# Engineering an antibody Fv against a bacteriophage protein

The target, a bacteriophage protein from Burkholderiaceae: MKAIVEQDLKEAAIAGTIKDFIIEEVEGGFILLTIFARSNVEHVLYTQRKRARTWVNVNSLLEFIVQYKPELPEVRVRLIRRSNN

The starting Fv, with its heavy (VH) and light (VL) variable domains: VH: QVQLQQSGPELVRPGASVKMSCKASGYTFNFYRMHWVKQRPGQALEWIGMIFPFKGYKTLNQKFRGKATLNVDKSSNTAYMQLSSLTSEDSAVYYCARQEITSYYWGQGTTLTVSS VL: DIQMTQSPASLSASVGETVTITCRASENIYSKLTWYQQKQGKSPQLLVYNAKKLAEGVPSRFSGSGSGTQFSLKINSLQPEDFGGYFCQHLLIFPYTFGGGTKLEVK

Predicted complex (target, then binder):
Amino acid sequence: MKAIVEQDLKEAAIAGTIKDFIIEEVEGGFILLTIFARSNVEHVLYTQRKRARTWVNVNSLLEFIVQYKPELPEVRVRLIRRSNN
Amino acid sequence: QVQLQQSGPELVRPGASVKMSCKASGYTFNFYRMHWVKQRPGQALEWIGMIFPFKGYKTLNQKFRGKATLNVDKSSNTAYMQLSSLTSEDSAVYYCARQEITSYYWGQGTTLTVSS
Amino acid sequence: DIQMTQSPASLSASVGETVTITCRASENIYSKLTWYQQKQGKSPQLLVYNAKKLAEGVPSRFSGSGSGTQFSLKINSLQPEDFGGYFCQHLLIFPYTFGGGTKLEVK
Repeated sequence: MKAIVEQDLKEAAIAGTIKDFIIEEVEGGFILLTIFARSNVEHVLYTQRKRARTWVNVNSLLEFIVQYKPELPEVRVRLIRRSNN
Repeated sequence: QVQLQQSGPELVRPGASVKMSCKASGYTFNFYRMHWVKQRPGQALEWIGMIFPFKGYKTLNQKFRGKATLNVDKSSNTAYMQLSSLTSEDSAVYYCARQEITSYYWGQGTTLTVSS
Repeated sequence: DIQMTQSPASLSASVGETVTITCRASENIYSKLTWYQQKQGKSPQLLVYNAKKLAEGVPSRFSGSGSGTQFSLKINSLQPEDFGGYFCQHLLIFPYTFGGGTKLEVK
């Protein structure tokens, strides 16, 4: 996975090059993956401290997504396996 | 209820400029993209561009660079489009449309006639 | 720019018939395709989004299909209110281009 920062999302929103988002469940919350137009490469959204930006509240993450691509009708969520039964 | 009220019809001469408006109500204006679309009689619709008031972003279709200028006035919940250096090719109905997750909410259209 | 090719440009049919309208994208747009109806003198109305999903309040006689570059709108058992204009639009990347449109006329 490649890393991006929010400035990259802002630029992509202006250029209209965001294709999809994926919400990925991790230890302690959710991270955001972005897929740009004409590619299937997943880019993890990072903070300025070079860490994956993590949301505890998925509703806050959904509001964030709408700010960048409000026309997206659905978002995939990747879940952590809860058990190895 | 979402409503987009566009300004009335315009009759102008070639070479002039025109500024048309799209007043929004029934939603939080800043948080939704506003798009502009051109429709000439009997022809396909053309996407002109969009403006996103919350982030201040705007993007024009390359075809309309130098022709169209998009602006908003957040205090009046109004989007504006100015068309410059008008020719007969600019005669059309122009729509504003609010971006939604899956669709647009369309204004009623503004008819522009460029006549010598 | 992604070009959208819509066919046919016009279509005559009778009430009760089934018709199909197609859109072809010049490159893969996945399922990012929207269908609109436009009555003469009116603004467009949403019918189908994301290629196959019916908008709220749209009759089930409308259906969308396709993905990638080939898409169709099917209208089963035409009703008098179904005559008018139809067009597609892609929502993948800017510019969000439209198909050339189809005029559905009563025979």

Binder residues are labelled heavy or light and numbered sequentially along each chain; all others belong to the target. Every structure and binding change here is a computational prediction, not an observation.

The site comprises two helical patches, around target I14 and Q67, the loops following them, and nearby K19, D20, A37 and R38. Initially, heavy R33 hydrogen-bonds to the Y68 backbone and forms a salt bridge with E71. CDR-H2 meets both helices, and CDR-H3 lies along P70 to P73. CDR-L1 faces the charged K19, D20 and R38, while light F94 in CDR-L3 covers A15 and G16.

Each mutant is built from, and compared with, the incumbent, the best design so far.

## Mutant 1

Mutations: heavy F52Q, heavy Q99H and light F94Y; predicted classification: affinity-enhancing.

In CDR-H2, heavy Q52 replaces aromatic packing on target Q67 with a hydrogen bond to its backbone. Heavy H99 and light Y94 keep their predecessors' contacts, with E71 and with A15 and G16 respectively. Heavy H35 gains a hydrogen bond to E71, while heavy I101 loses one to P70. The new polar contacts may explain the gain, though no mutation is isolated. This mutant becomes the incumbent.

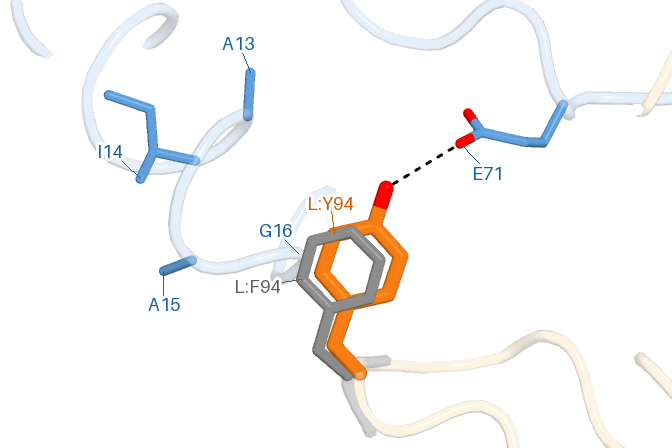
Light F94Y near target A15 and G16, with the old side chain gray, the new one orange and target residues blue. Dashes in these pictures mark polar contacts in a single prediction; some don't hold up in repeat predictions, and the text doesn't count them.

## Mutant 2

On the matter of heavy F31D and S103K, predicted binding is essentially unaffected.

Heavy F31, in CDR-H1, only grazes target V66 and P70, and neither new side chain holds a steady contact. Charges at such peripheral positions probably have little to act on. The incumbent stays.

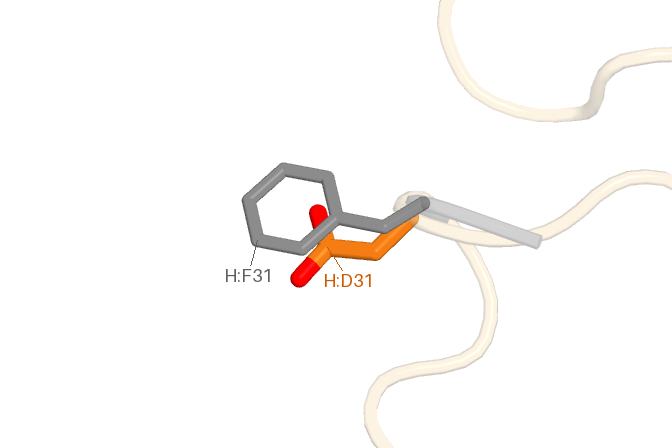
Heavy F31D, with the old binder laid onto the new pose and no target residue close enough to draw.

## Mutant 3

The light E27R, L92A and I93L variant's predicted grip on the target is far looser than before.

No reliable pose emerges, so only the old contacts can guide us. Light E27 pairs with target R38, which an arginine would be expected to repel. Alanine would also remove much of light L92's packing on K19, whereas light I93 has little contact to lose. The incumbent stays.

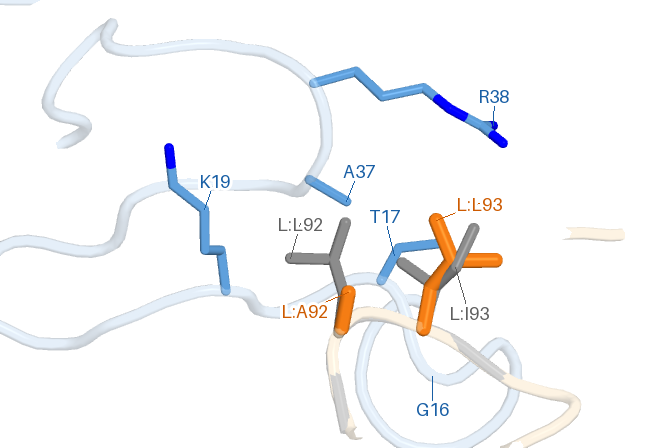
Light I93L and L92A laid onto the earlier pose, near target G16, T17, K19, A37 and R38.

## Mutant 4

Mutations: light I93P and Y94R; predicted classification: strongly affinity-reducing.

The model cannot place this mutant with confidence. Proline may distort CDR-L3, and arginine substitutes a flexible, charged chain for the ring covering target A15 and G16. Either could be responsible, and neither is kept.

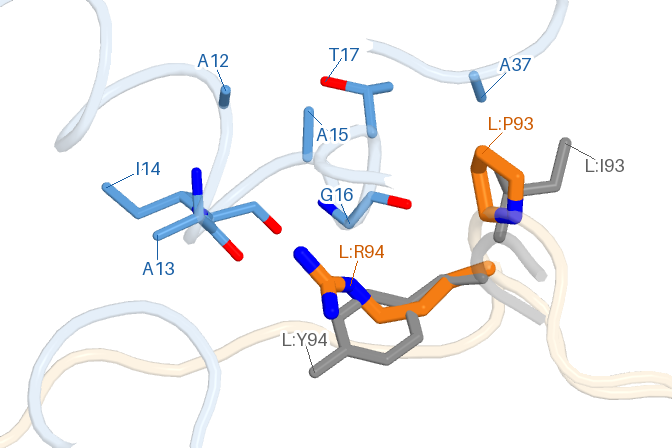
Light Y94R and I93P laid onto the earlier pose, near target A12 to T17 and A37.

## Mutant 5

With heavy Q52L and light Y30L, predicted binding is about the same.

Heavy L52 cannot hydrogen-bond to target Q67, and light L30 packs on D20 in place of the tyrosine's bond and packing with K19. Polar contacts to E71 also lapse. Gains elsewhere, including heavy M50 against I14, may compensate. The incumbent stays.

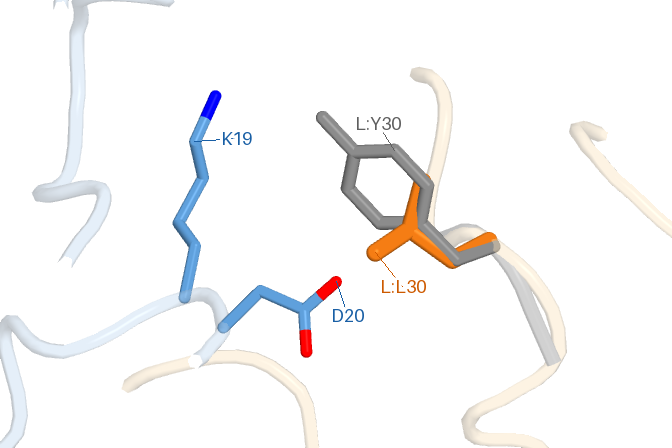
Light Y30L near target K19 and D20, with the old binder laid onto the new pose.

## Mutant 6

The light Y94R and Y96D variant is predicted to hold the target far more loosely.

Its pose is uncertain. The ring over target A15 and G16 is again removed, and light Y96, which brushes K69 and E71, gives way to an acid that E71 could repel. Both mutations are discarded.

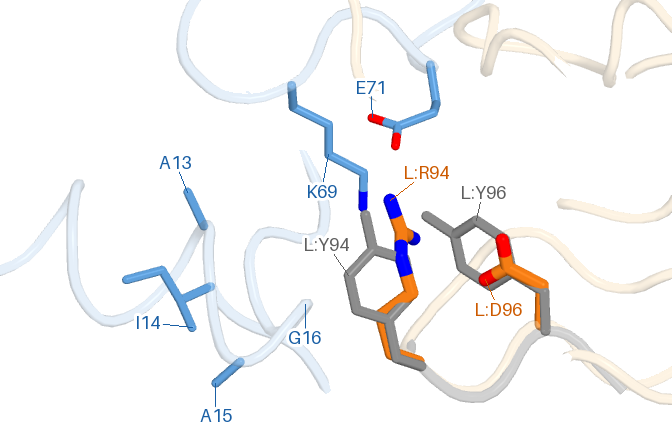
Light Y94R and Y96D laid onto the earlier pose, near target A15, G16, K69 and E71.

## Mutant 7

Mutations: heavy Q52S and light L92E; predicted classification: strongly affinity-reducing.

No dependable pose is found. Mutant 5 tolerates losing heavy Q52's hydrogen bond, so suspicion falls on light 92. Glutamate might seem a natural partner for target K19, but lysine also has a hydrocarbon stem, which leucine may cover better. The incumbent stays.

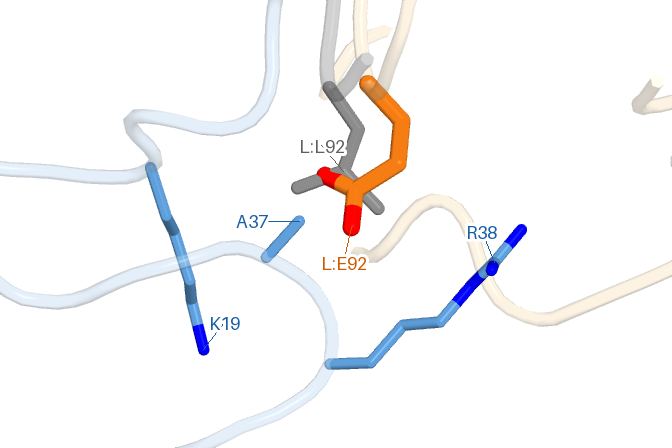
Light L92E near target K19, A37 and R38.

## Mutant 8

On the matter of heavy F31V and light Y30D, predicted binding improves.

Light D30 turns the tyrosine's hydrogen bond and packing with target K19 into a salt bridge, while heavy V31 remains marginal beside V66. The charge pair is the likelier cause, although the mutations are not tested separately. Both enter the new incumbent.

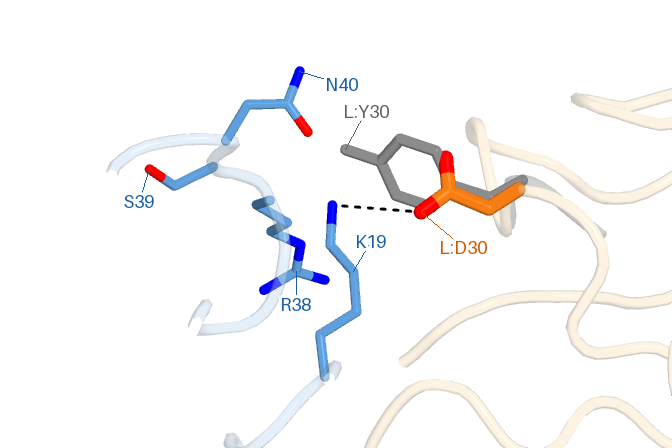
Light Y30D near target K19, R38, S39 and N40.

## Mutant 9

The variant with heavy K58G and E100D and light Y49R and I93M has a predicted grip no tighter or looser than before.

Both heavy positions remain peripheral. Light R49, in the framework, packs on target P73 as tyrosine does, and light M93 extends its reach from A37 to T17 and R38. Losses of heavy Q52's bond to Q67 and heavy Y57's packing on K10 may offset this. The incumbent stays.

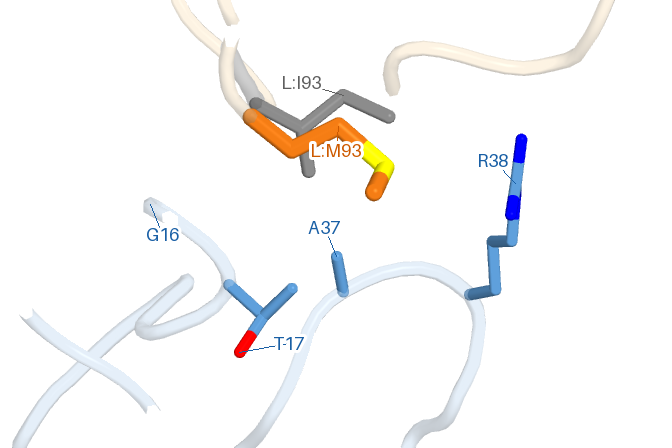
Light I93M near target G16, T17, A37 and R38.

## Mutant 10

Mutations: heavy Y57R and light D30S, L92E and Y94S; predicted classification: strongly affinity-reducing.

The model settles on no trustworthy pose. The changes remove the salt bridge and leucine at target K19 and the ring over A15 and G16. They also put a positive charge near K10, where heavy Y57 packs along the helix. Blame cannot be apportioned, and the incumbent stays.

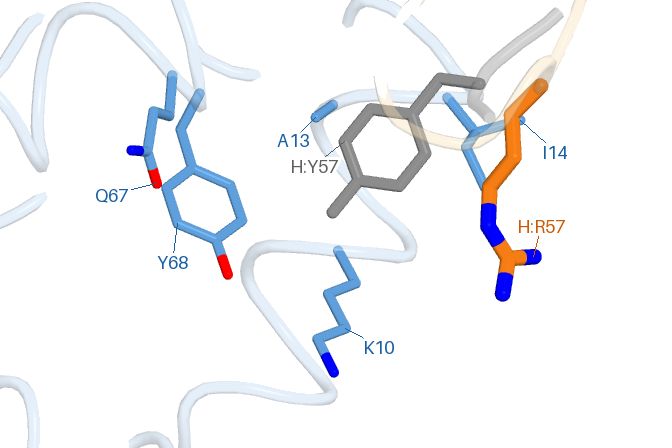
Heavy Y57R laid onto the earlier pose, near target K10, A13, I14, Q67 and Y68.

## Mutant 11

With heavy I101R, heavy Y104I and light K32Y, predicted binding improves.

In CDR-H3, heavy R101 packs on target L72 as well as P73, while heavy 104 makes no steady contact with either side chain. Light Y32 gives up the lysine's salt bridge with D20, but retains a hydrogen bond to the K19 backbone and adds packing on that residue. The extra packing plausibly outweighs the lost charge pair. This becomes the incumbent.

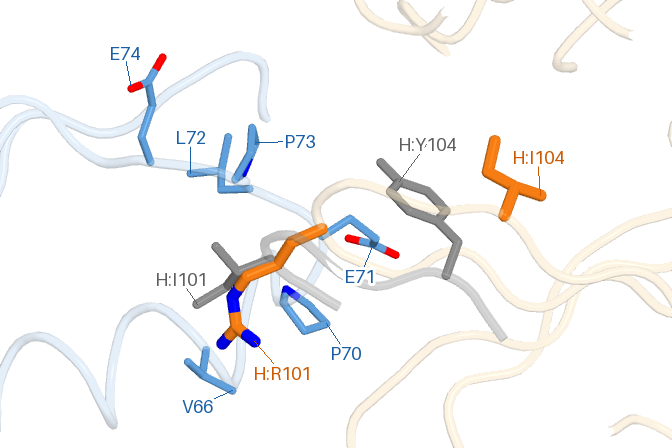
Heavy I101R and Y104I near target V66 and P70 to E74.

## Mutant 12

The heavy R101Y and light Y94R variant's predicted grip is far looser than before.

Heavy Y101 keeps target P73 but loses L72. Light R94 leaves A15, bonds to the A13 and Y68 backbones and pairs with E71. These look like gains, but the pose shifts and heavy R33 loses its own bonds to Y68 and E71. The new arginine appears to compete for the same partners. The incumbent stays.

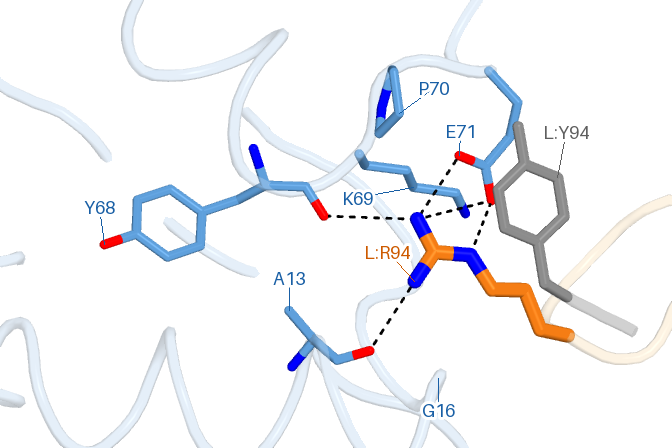
Light Y94R near target A13, G16, Y68 and E71, with the old binder laid onto the new pose.

## Mutant 13

Mutations: heavy R33D and light L92Y and Y94F; predicted classification: strongly affinity-reducing.

Heavy D33 loses arginine's hydrogen bonds to the target A13 and Y68 backbones, and sets a like charge beside E71 where there was a salt bridge. Light Y92 and F94 preserve their packing and add bonds to the R38 and G16 backbones, respectively. The charge reversal is therefore the likeliest cause. The incumbent stays.

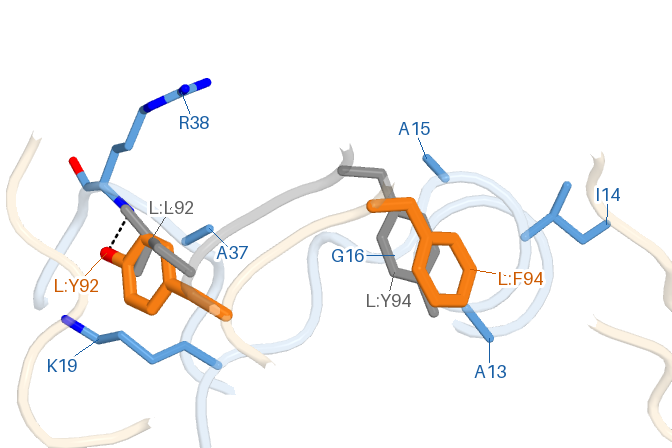
Light L92Y and Y94F near target A13 to G16, K19, A37 and R38.

## Mutant 14

On the matter of heavy R33D, R101D and I104F, predicted binding suffers severely.

No convincing pose results. Two arginines facing the target's P70 to P73 loop become acids, which E71 probably repels. Heavy I104 has no steady contact to lose. None of the mutations is kept.

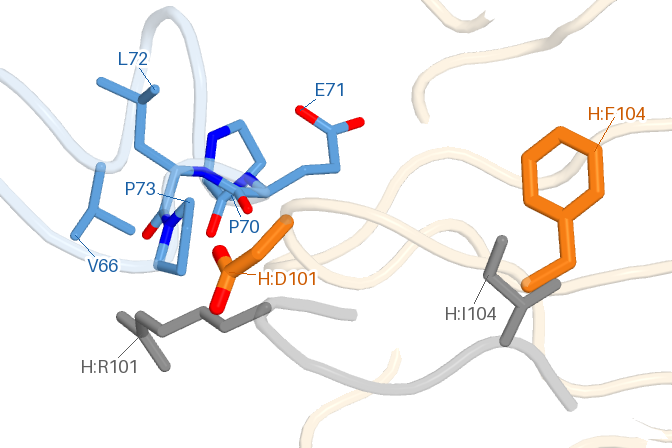
Heavy R101D and I104F laid onto the earlier pose, near target V66 and P70 to P73.

## Mutant 15

The light Y32W and Y94F variant's predicted grip is looser than before.

Light W32 spreads across target K19, K69, L72 and P73, but loses the hydrogen bond to the K19 backbone, and heavy R101 comes off L72 and P73. Light F94 still covers A15 and G16. Tryptophan's broader contact may not repay the lost bond and displaced neighbor. The incumbent stays.

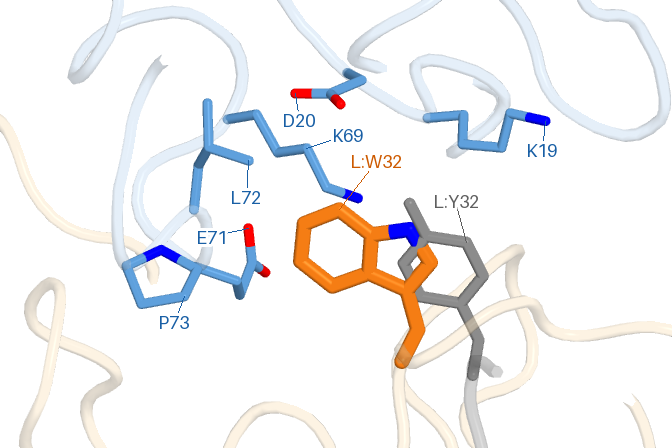
Light Y32W near target K19, D20, K69, L72 and P73.

## Mutant 16

Mutations: heavy F54P, K55L and Y57L and light S31E; predicted classification: affinity-enhancing.

Heavy L55 packs on target Y68 as well as Q67, while heavy P54 largely withdraws from Q67. Heavy L57 keeps I14 but releases K10 and A13, and light position 31 remains out of steady contact. Heavy H35 and H99 engage E71, although heavy R101 loses its packing. Leucine may suit the Y68 ring, and proline may stiffen CDR-H2, but neither effect is isolated. All four mutations enter the new incumbent.

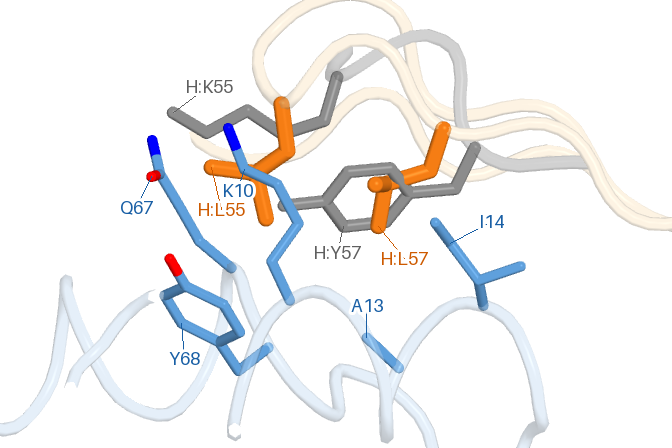
Heavy Y57L and K55L near target K10, A13, I14, Q67 and Y68.

## Mutant 17

With heavy R33K, L55F and R101Y, predicted binding suffers severely.

Heavy K33 retains the salt bridge with target E71 but loses the hydrogen bond to the Y68 backbone. Heavy F55 packs much as leucine does, and heavy 101 stays marginal. Light L91 loses a backbone hydrogen bond to K69. Positive charge alone may be insufficient at heavy 33, where arginine's branched tip serves two partners. The incumbent stays.

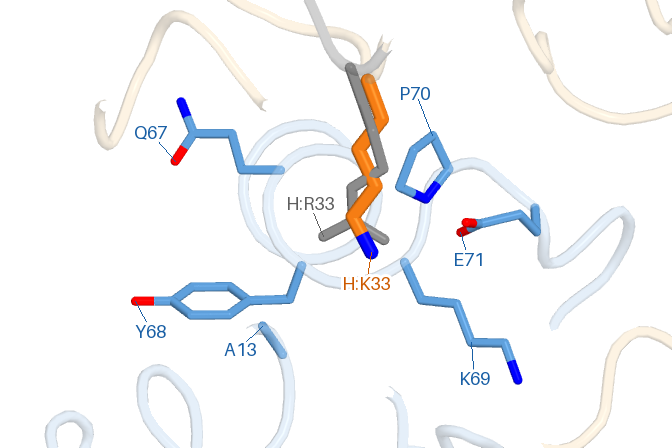
Heavy R33K near target Y68, P70 and E71.

## Mutant 18

The variant with heavy R33N, heavy L55I and light D30K is predicted to grip far more loosely.

Heavy N33 offers target E71 a hydrogen bond in place of the salt bridge and misses Y68. Heavy I55 preserves the packing on Q67 and Y68. Light K30 switches partners from K19 to D20, and light Y32 also slips off K19. Weakening both regions probably explains the decline. The incumbent stays.

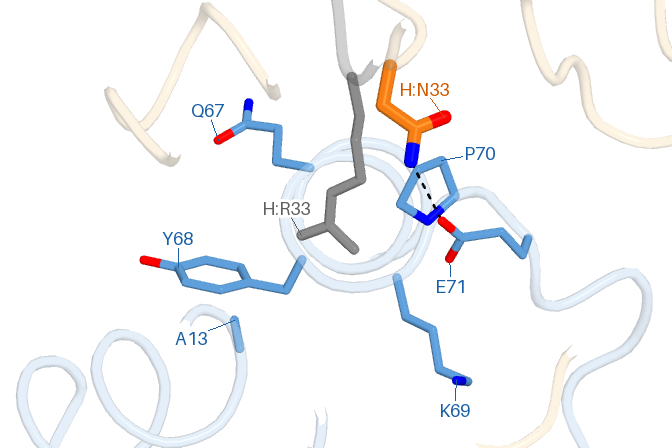
Heavy R33N near target Y68, P70 and E71.

## The final design

Mutant 16 is the best overall, combining its own mutations with those of mutants 1, 8 and 11. It is predicted to bind far better than the starting Fv, with a confidently modelled interface.

Final sequence: VH: QVQLQQSGPELVRPGASVKMSCKASGYTFNVYRMHWVKQRPGQALEWIGMIQPPLGLKTLNQKFRGKATLNVDKSSNTAYMQLSSLTSEDSAVYYCARHERTSIYWGQGTTLTVSS VL: DIQMTQSPASLSASVGETVTITCRASENIDEYLTWYQQKQGKSPQLLVYNAKKLAEGVPSRFSGSGSGTQFSLKINSLQPEDFGGYFCQHLLIYPYTFGGGTKLEVK

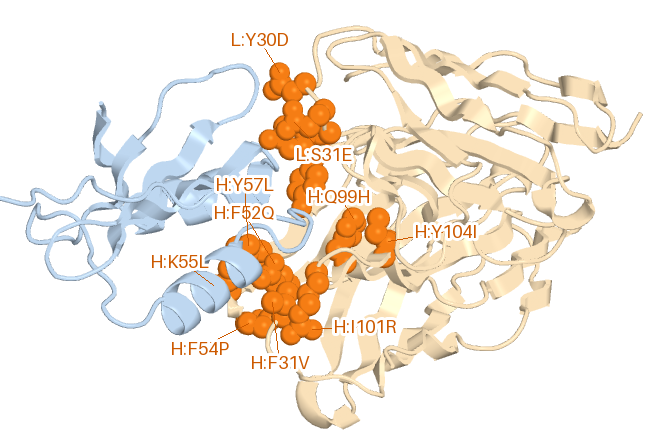
The final complex, with the target pale blue, the binder pale orange and side chains that differ from the start as orange spheres.

## What the target wants

The predictions favor arginine at heavy 33, bridging target E71 and the Y68 backbone, with histidines at heavy 35 and 99 also meeting E71. Every mutant replacing that arginine fares far worse, even with lysine, though each carries other changes.

Around target K19, they favor an acid at light 30, tyrosine at light 32 and leucine at light 92, combining charge pairing with nonpolar packing. Light E27 and K53 supply complementary charges to R38 and E74. Light 94 appears to need an aromatic ring over A15 and G16. On the helices, the favored design places leucines at heavy 55 and 57 against Y68 and I14, and glutamine at heavy 52 against the Q67 backbone, although that bond seems dispensable.

The predictions argue against acids facing E71, arginine at light 94, and small or acidic residues at light 92. They also caution against tryptophan at light 32 and, more generally, against new contacts that displace established ones.